Mutations in a nanobody designed against ribosomal protein bL21

The target was the bacterial large ribosomal subunit protein bL21: MYAVINFKGHQYKVKEGDKFVVNRLETEEGKNLTVKEVLMTFDEAETDIKVGHPFVEGGKVELKVLSHRLGDKIRVFKMKAKKRYMRNKGHRQNETVVEVVKIG

The starting nanobody, numbered sequentially along its chain, was: DVQLVESGGGLVQAGGSLGLSCAASGTTSDQDEMGWYRQAPGKQREMVATSLSEKTINYADSAKGRFTISRDNAKNTVYLQMNSLKPEDTAVYYCNYLDLRLGRPGKNYWGQGTQVTVSS

Here is the predicted structure of the unmutated complex.
Amino acid sequence: MYAVINFKGHQYKVKEGDKFVVNRLETEEGKNLTVKEVLMTFDEAETDIKVGHPFVEGGKVELKVLSHRLGDKIRVFKMKAKKRYMRNKGHRQNETVVEVVKIG
Amino acid sequence: DVQLVESGGGLVQAGGSLGLSCAASGTTSDQDEMGWYRQAPGKQREMVATSLSEKTINYADSAKGRFTISRDNAKNTVYLQMNSLKPEDTAVYYCNYLDLRLGRPGKNYWGQGTQVTVSS
């Protein structure tokens, strides 16, 4: 079974066991949270499809927080002193890795 | 694209040990999850061990206490040390790489698999 969820401004097509990365959450590592903004659910054969208006009634997806981390380093570019400035430090986004524990 | 090459499989007697390794190429981050799955004939593929980080390691109940996952990020390589092997451990072992990027679901990559056969 798959679900399409709306979570933290993004939409994710997920199934149980899937992992994905979001901006840092307040939930502690090892704790669960429930997503109720479920846009649709469907099976692998697409024979039992439920579409929300906007959310599927009674739909939920349970996530487990696996890890909080700093994301990959990205460059911060500024227009002053262009060559020297391009060698400045990078930025790393605070991120959370979650796992889909249950759909339904 | 990420490519995975497993090695170290083979035939071993029950009670023996075997070390698997998997080299990843084409990776862009050392923060991705790596792991080992296995599939016995007629069964579904199952997780054996995964490593998201040094602190976030998970084992199947059947592997706990006998198998140890480790990784060398400088070589983009994951290892599975298998001790006290049993005939039930006979399977094709697959390396898994999970590319984890902000804003999208993780993307799985799979190796071709390496056969592990444990004789009684």
């Amino acid at each position: 079974m798959y679900a399409v969820i709306n979570f933290k401004g993004h939409q994710y097509k997920v199934k149980e066991g899937d992992k994905f990365v979001v901006n840092r959450l307040e939930t502690e590592e090892g704790k669960n949270l429930t997503v109720k903004e479920v846009l649709m659910t469907f099976d692998e054969a697409e024979t039992d499809i439920k579409v929300g208006h906007p959310f599927v009634e009674g739909g939920k997806v349970e996530l487990k927080v696996l890890s909080h981390r700093l994301g990959d380093k990205i460059r911060v570019f500024k227009m002053k002193a262009k060559k020297r400035y391009m060698r400045n430090k990078g930025h790393r986004q605070n991120e959370t890795v979650v796992e889909v524990v249950k759909i339904g | 694209d990420v490519q995975l090459v497993e090695s170290g499989g083979g035939l071993v007697q029950a009670g023996g040990s075997l070390g698997l390794s998997c080299a990843a190429s084409g990776t862009t981050s050392d923060q991705d999850e790596m792991g080992w799955y296995r599939q016995a004939p007629g069964k579904q593929r199952e997780m054996v061990a995964t490593s998201l980080s040094e602190k976030t390691i998970n084992y199947a109940d059947s592997a706990k206490g006998r198998f140890t996952i480790s990784r060398d990020n400088a070589k983009n390589t994951v290892y599975l040390q298998m001790n006290s092997l049993k005939p039930e451990d006979t399977a094709v072992y697959y390396c898994n790489y999970l590319d984890l990027r902000l804003g999208r679901p993780g993307k799985n990559y799979w190796g071709q698999g390496t056969q592990v056969t444990v004789s009684s």

All structures and effects on binding described here were predicted by computation, not measured.

1. The first mutant had serine in place of Glu33, a binder CDR1 residue that formed a salt bridge with target Lys19. Predicted affinity fell, and the starting design was retained. Ser33 made no stable contact, probably because a short, neutral side chain could not replace the charge pairing.

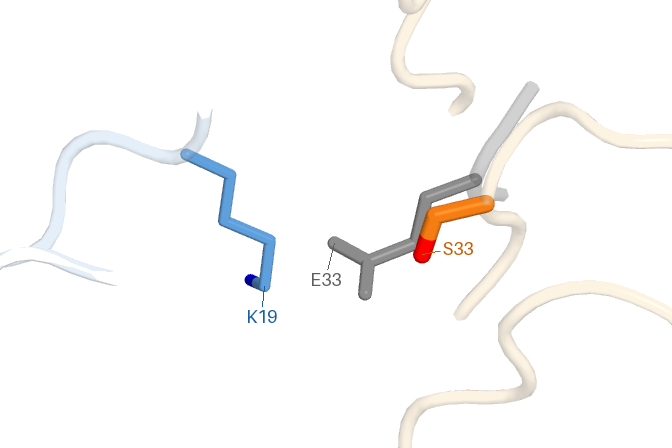
Serine (orange) in place of Glu33 (gray), with target Lys19 (blue). Throughout, dashed lines are the polar contacts of just the one model drawn; only those that persist from model to model count as bonds in the text.

2. Isoleucine was put in place of Pro105, which grazed target Lys19 and Phe20 from CDR3. Predicted binding was greatly improved, and the mutation was carried forward. Ile105 rested against target Tyr12, Asp18 and Phe20, suggesting that its branched hydrocarbon covered an aromatic patch that proline had left exposed.

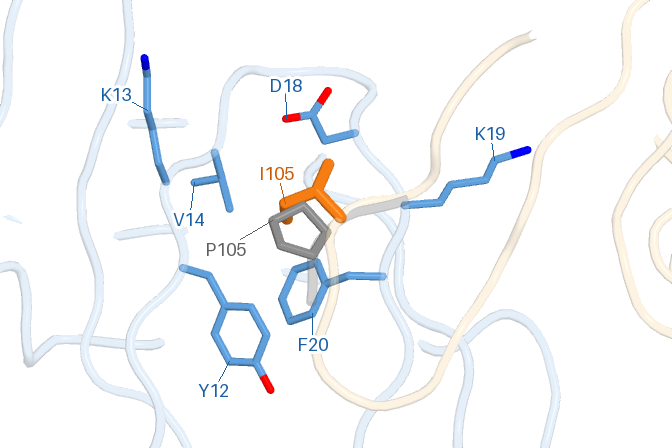
Isoleucine in place of Pro105, with target residues including Tyr12, Asp18 and Phe20.

3. This mutant had isoleucine in place of Thr28 and serine in place of Asp30. Thr28 had skimmed target Asp72, and Asp30 had held a like charge near it. Predicted binding was essentially unchanged, and neither mutation was kept. Neither new residue engaged the target, so any relief of repulsion apparently mattered little.

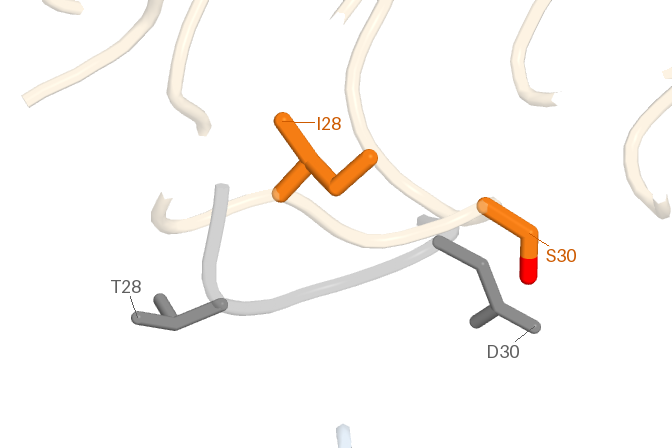
Isoleucine in place of Thr28 and serine in place of Asp30.

4. Phenylalanine in place of Gln31 was combined with proline in place of Ile105. Gln31 had lain against target Arg69 and Gly71 and hydrogen-bonded to Arg69 and the Leu70 backbone, while Ile105 had covered the aromatic patch. Predicted affinity fell sharply. The mutant could not be placed reliably on the target, although undoing the earlier gain at position 105 probably contributed.

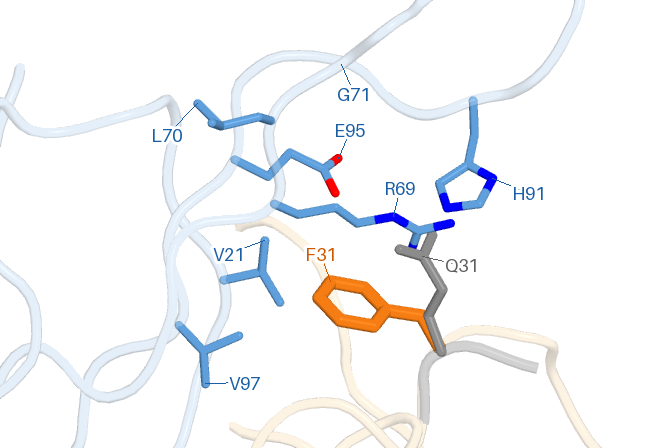
Phenylalanine in place of Gln31, with target residues including Arg69, Leu70 and Gly71.

5. Tryptophan was put in place of Thr56, a CDR2 residue in marginal contact with target Leu66 and Ser67. The mutant was expected to be a weaker binder than the best design so far. Trp56 lay against target Glu29 and Ser67, and this added contact did not explain the loss.

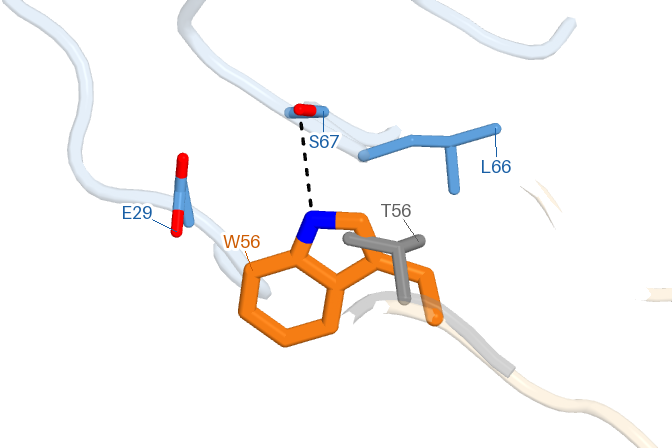
Tryptophan in place of Thr56, with target Glu29, Leu66 and Ser67.

6. Glycine in place of Lys55, which had no lasting contact, was paired with histidine in place of Arg101, which brushed target Val21. The modelled interface deteriorated. Gly55 remained free, and His101 only skimmed target Val21 and Asp72. The cause may have been indirect, since hydrogen bonds rearranged elsewhere and binder Leu52 left target Val97.

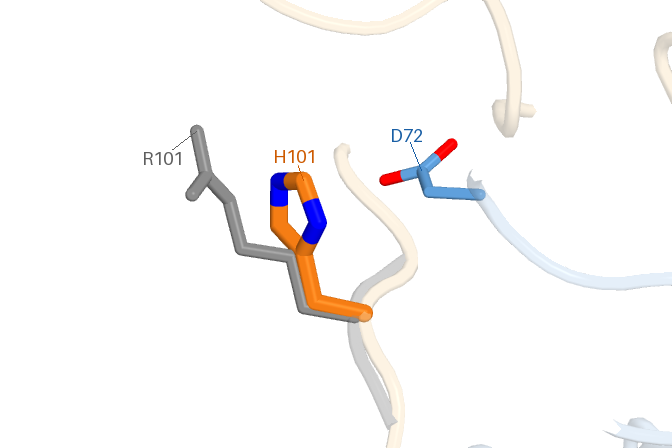
Histidine in place of Arg101, with target Asp72.

7. This mutant had serine in place of Asp99, which had no stable contact, and tryptophan in place of Gly103, which shared a backbone hydrogen bond with target Val21. Predicted affinity rose, and both mutations were kept. Trp103 preserved that bond and leaned on target His10, although binder Leu100 lost its hydrogen bond to target Arg69. Ser99 made no steady contact, so the added ring was the likelier cause, but the mutations were not tested separately.

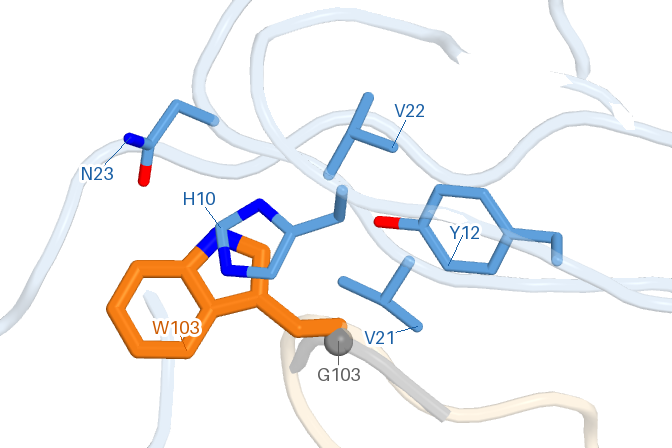
Tryptophan in place of Gly103, with target residues including His10 and Val21.

8. Serine in place of Glu33 accompanied asparagine in place of Gly106. Both original residues had held target Lys19, by a salt bridge and a backbone hydrogen bond respectively. Predicted binding was greatly reduced. Asn106 bonded to the Lys19 backbone, but the salt bridge vanished, binder Trp103 lost its bond to target Val21, and binder Ile105 left target Tyr12 and Asp18. A displaced CDR3 may have compounded the lost charge pairing.

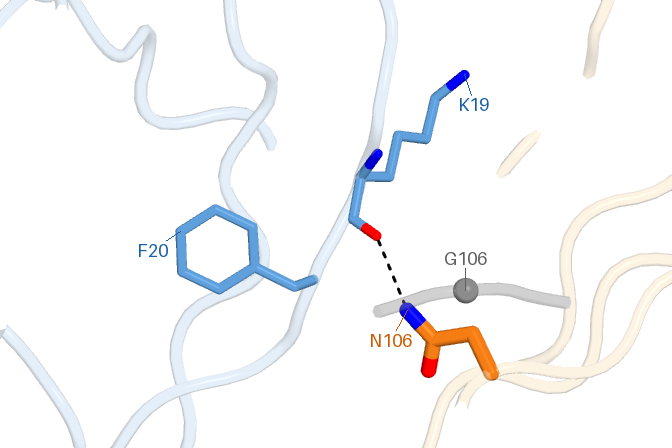
Asparagine in place of Gly106, with target Lys19 and Phe20.

9. Histidine was put in place of Arg104, which lightly touched target Tyr12, Lys19, Phe20 and Val21. Predicted affinity stayed about level, and arginine was retained. His104 made the same glancing contacts, suggesting that neither side chain contributed much.

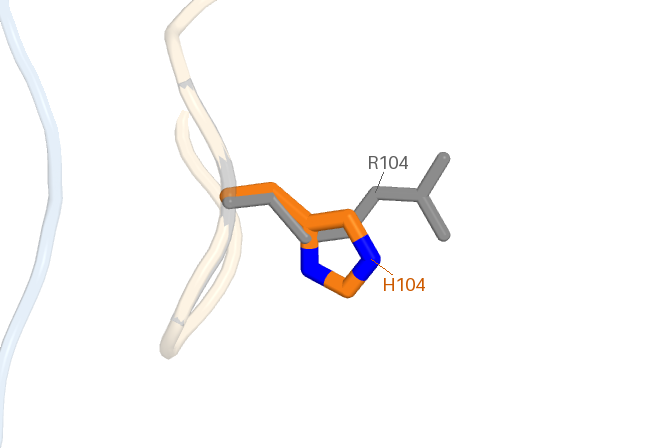
Histidine in place of binder Arg104.

10. Lysine in place of Asp30, near target Asp72, was combined with arginine in place of Gly106, the backbone partner of target Lys19. The modelled interface deteriorated severely. Lys30 found no partner, whereas Arg106 formed a salt bridge with target Asp18, touched Phe20 and bonded to the Lys19 backbone. Binder Trp103 and Ile105 lost the same contacts as in mutant 8, which probably outweighed these gains.

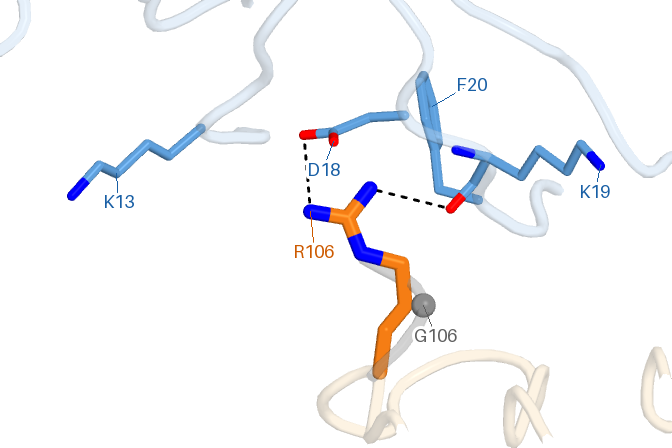
Arginine in place of Gly106, with target Lys13, Asp18, Lys19 and Phe20.

11. This mutant had phenylalanine in place of Leu52, which contacted target Val97, and glycine in place of Trp103, which contacted target His10 and Val21. The pair was predicted to weaken binding. Phe52 reached target Ser67 as well as Val97, and Gly103 kept the backbone bond to Val21. Loss of the His10 contact was a plausible cause, though a cost from Phe52 could not be excluded.

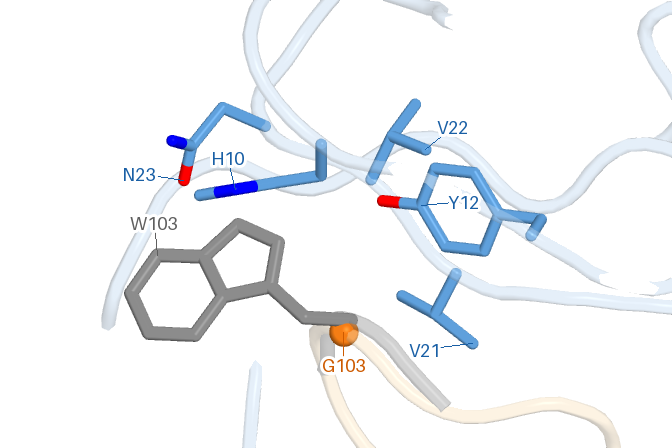
Glycine in place of Trp103, with target residues including His10 and Val21.

12. Proline in place of Leu52 and serine in place of Gly106 altered the partners of target Val97 and Lys19, respectively. Predicted affinity fell steeply. Pro52 lost contact with the target. Ser106 kept the backbone bond and pressed against Lys19, but binder Glu33 and Leu100 no longer lay against that lysine. Lost hydrophobic contact, crowding around the lysine or both could have been responsible.

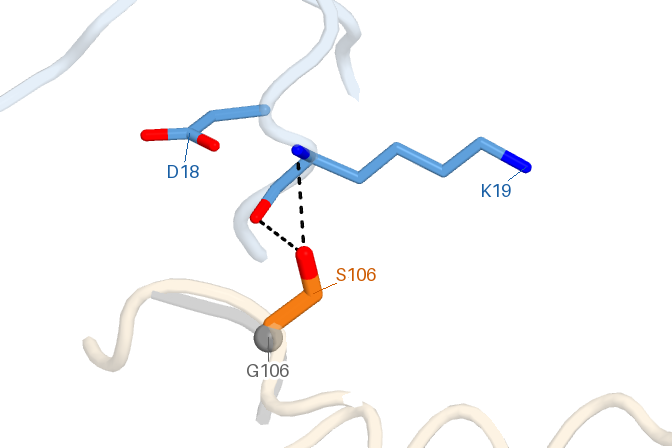
Serine in place of Gly106, with target Asp18 and Lys19.

13. Phenylalanine in place of Gln31 was tested alone. The glutamine had contacted target Arg69 and Gly71 and hydrogen-bonded to the backbone of target Leu70 and Asp72. Predicted binding was reduced. Phe31 lay along Arg69, Gly71 and Asp72 and kept its own backbone bond to Arg69, but its ring could not replace the amide's hydrogen bonds, which likely explained the decline.

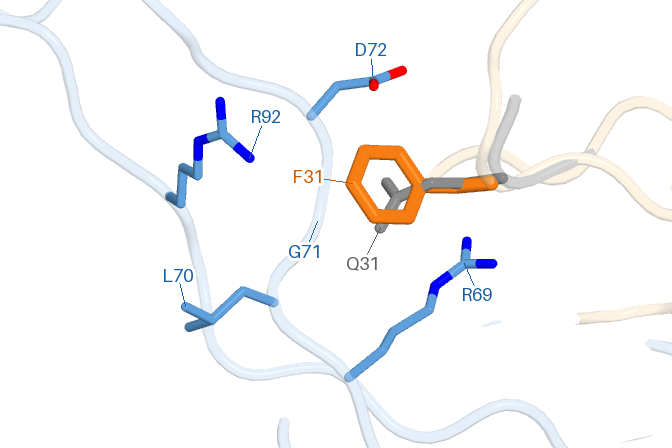
Phenylalanine in place of Gln31, with target Arg69, Leu70, Gly71, Asp72 and Arg92.

14. Alanine in place of Trp103, the partner of target His10 and Val21, came with lysine in place of Arg104, which made only glancing contacts. The mutant was expected to be a weaker binder. Lys104 reached target Tyr12 and the Gln11 backbone, but Ala103 disengaged and binder Leu102 left target Val21, Val22 and Glu95. This stretch of CDR3 appeared to have slipped from its site.

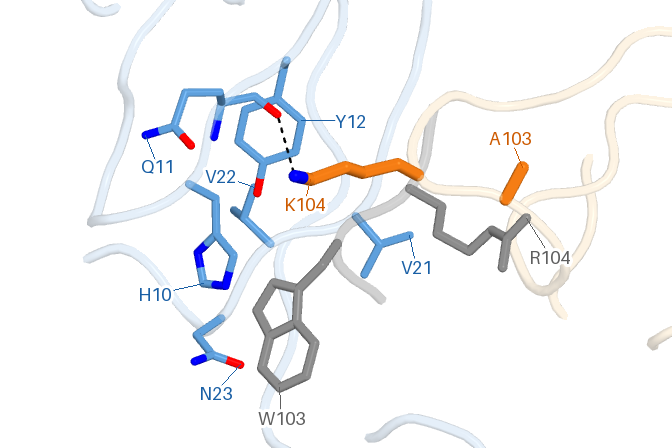
Alanine in place of Trp103 and lysine in place of Arg104, with target residues including His10, Gln11, Tyr12 and Val21.

15. This mutant had asparagine in place of Gln31, which engaged target Arg69 through Asp72, and glutamate in place of Leu98, which rested on target Lys19. The modelled interface improved, and both mutations were carried forward. Asn31 kept the bonds to Arg69 and Leu70 and hydrogen-bonded to Asp72, while Glu98 stayed against Lys19 and added a salt bridge. Either polar match could have supplied the gain.

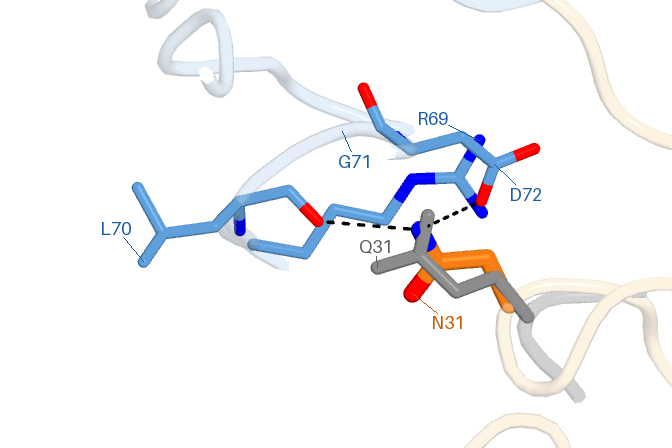
Asparagine in place of Gln31, with target Arg69, Leu70, Gly71 and Asp72.

16. Aspartate in place of Leu100 was paired with histidine in place of the loosely engaged Arg104. Leu100 had covered target Val21 and bonded through its backbone to target Arg69. Predicted binding was greatly reduced, and no dependable binding arrangement emerged. Because His104 alone had been neutral earlier, a charge beside the hydrophobic valine was the likelier cause.

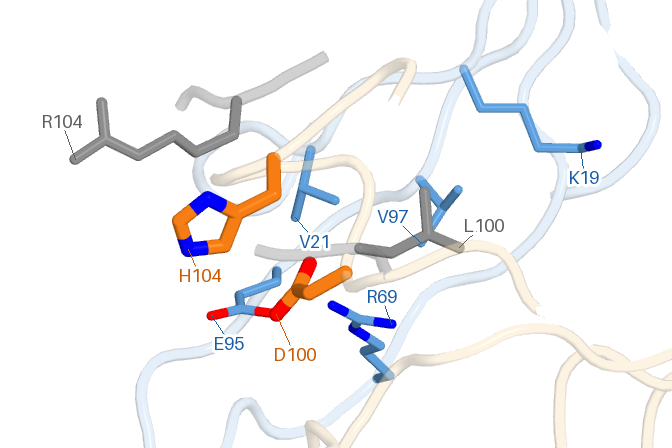
Aspartate in place of Leu100 and histidine in place of Arg104, overlaid on the earlier design's pose, with target residues including Val21 and Arg69.

17. Glutamate was put in place of Gly106, the backbone partner of target Lys19. This single mutation was predicted to weaken binding greatly. Glu106 bonded to the Lys19 backbone but brought a negative charge near target Asp18, and binder Ile105 left target Tyr12. Repulsion may have contributed, although mutants with neutral or positive residues here had also fared poorly, suggesting little tolerance for a side chain.

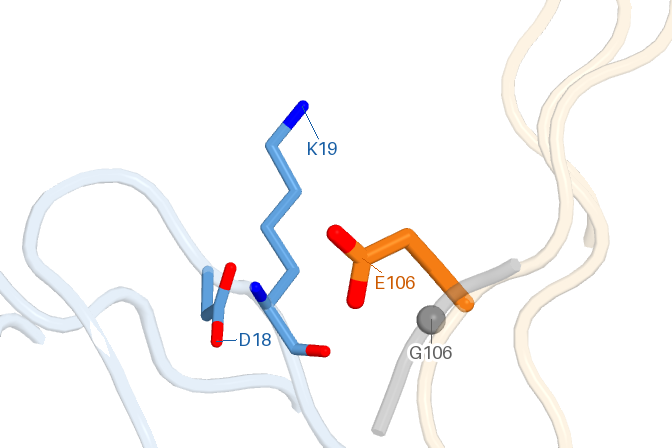
Glutamate in place of Gly106, with target Asp18 and Lys19.

18. Valine in place of Leu52, which touched target Val97, was combined with histidine in place of Leu100, which touched target Val21 and Arg69. Predicted affinity fell far below that of the best design so far. Val52 lost contact, whereas His100 kept the leucine's contacts and reached target Lys19. Shorter reach at position 52 or greater polarity at position 100 may have mattered, but the contacts did not fully explain so large a loss.

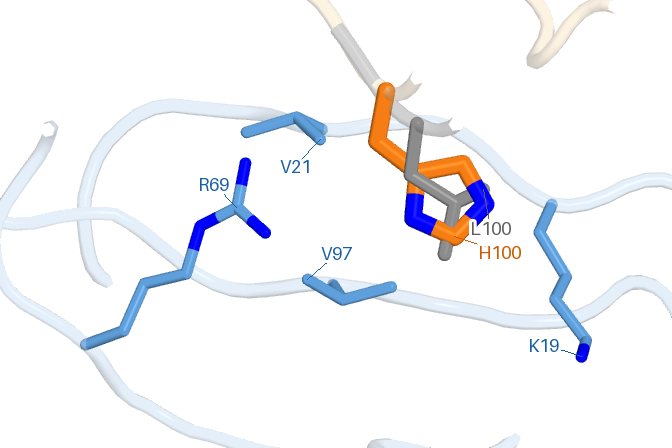
Histidine in place of Leu100, with target Lys19, Val21, Arg69 and Val97.

Mutant 15 was the best design overall, with a confidently modelled interface and much stronger predicted binding than the starting nanobody. It had acquired Asn31, Glu98, Ser99, Trp103 and Ile105: DVQLVESGGGLVQAGGSLGLSCAASGTTSDNDEMGWYRQAPGKQREMVATSLSEKTINYADSAKGRFTISRDNAKNTVYLQMNSLKPEDTAVYYCNYESLRLWRIGKNYWGQGTQVTVSS

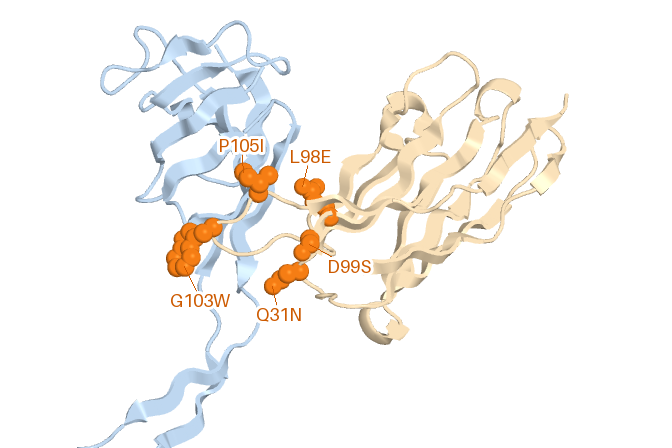
The final complex, with the target pale blue, the binder pale orange and side chains that differ from the start as orange spheres.

The predictions favored a CDR3 whose backbone paired with the target strand at Lys19 and Val21, supported by hydrophobic side chains. The clearest benefit came from binder Ile105 against target Tyr12 and Phe20. Binder Leu100 and Leu102 covered target Val21, binder Leu52 reached target Val97, and binder Trp103 met target His10. The preferred polar residues were glutamates at binder positions 33 and 98, both paired with target Lys19, and an amide at position 31 beside target Arg69 through Asp72. Support for the choices at positions 52, 98, 100 and 103 came only from paired mutations, and position 102 was never varied.

The predictions favored keeping glycine at binder position 106. They disfavored an aromatic ring at 31, loss of the acid at 33, tryptophan at 56 and, less certainly, polar residues at 100 or shorter ones at 52. New contacts did not by themselves improve predicted binding, particularly when CDR3 loosened its hold on the target strand.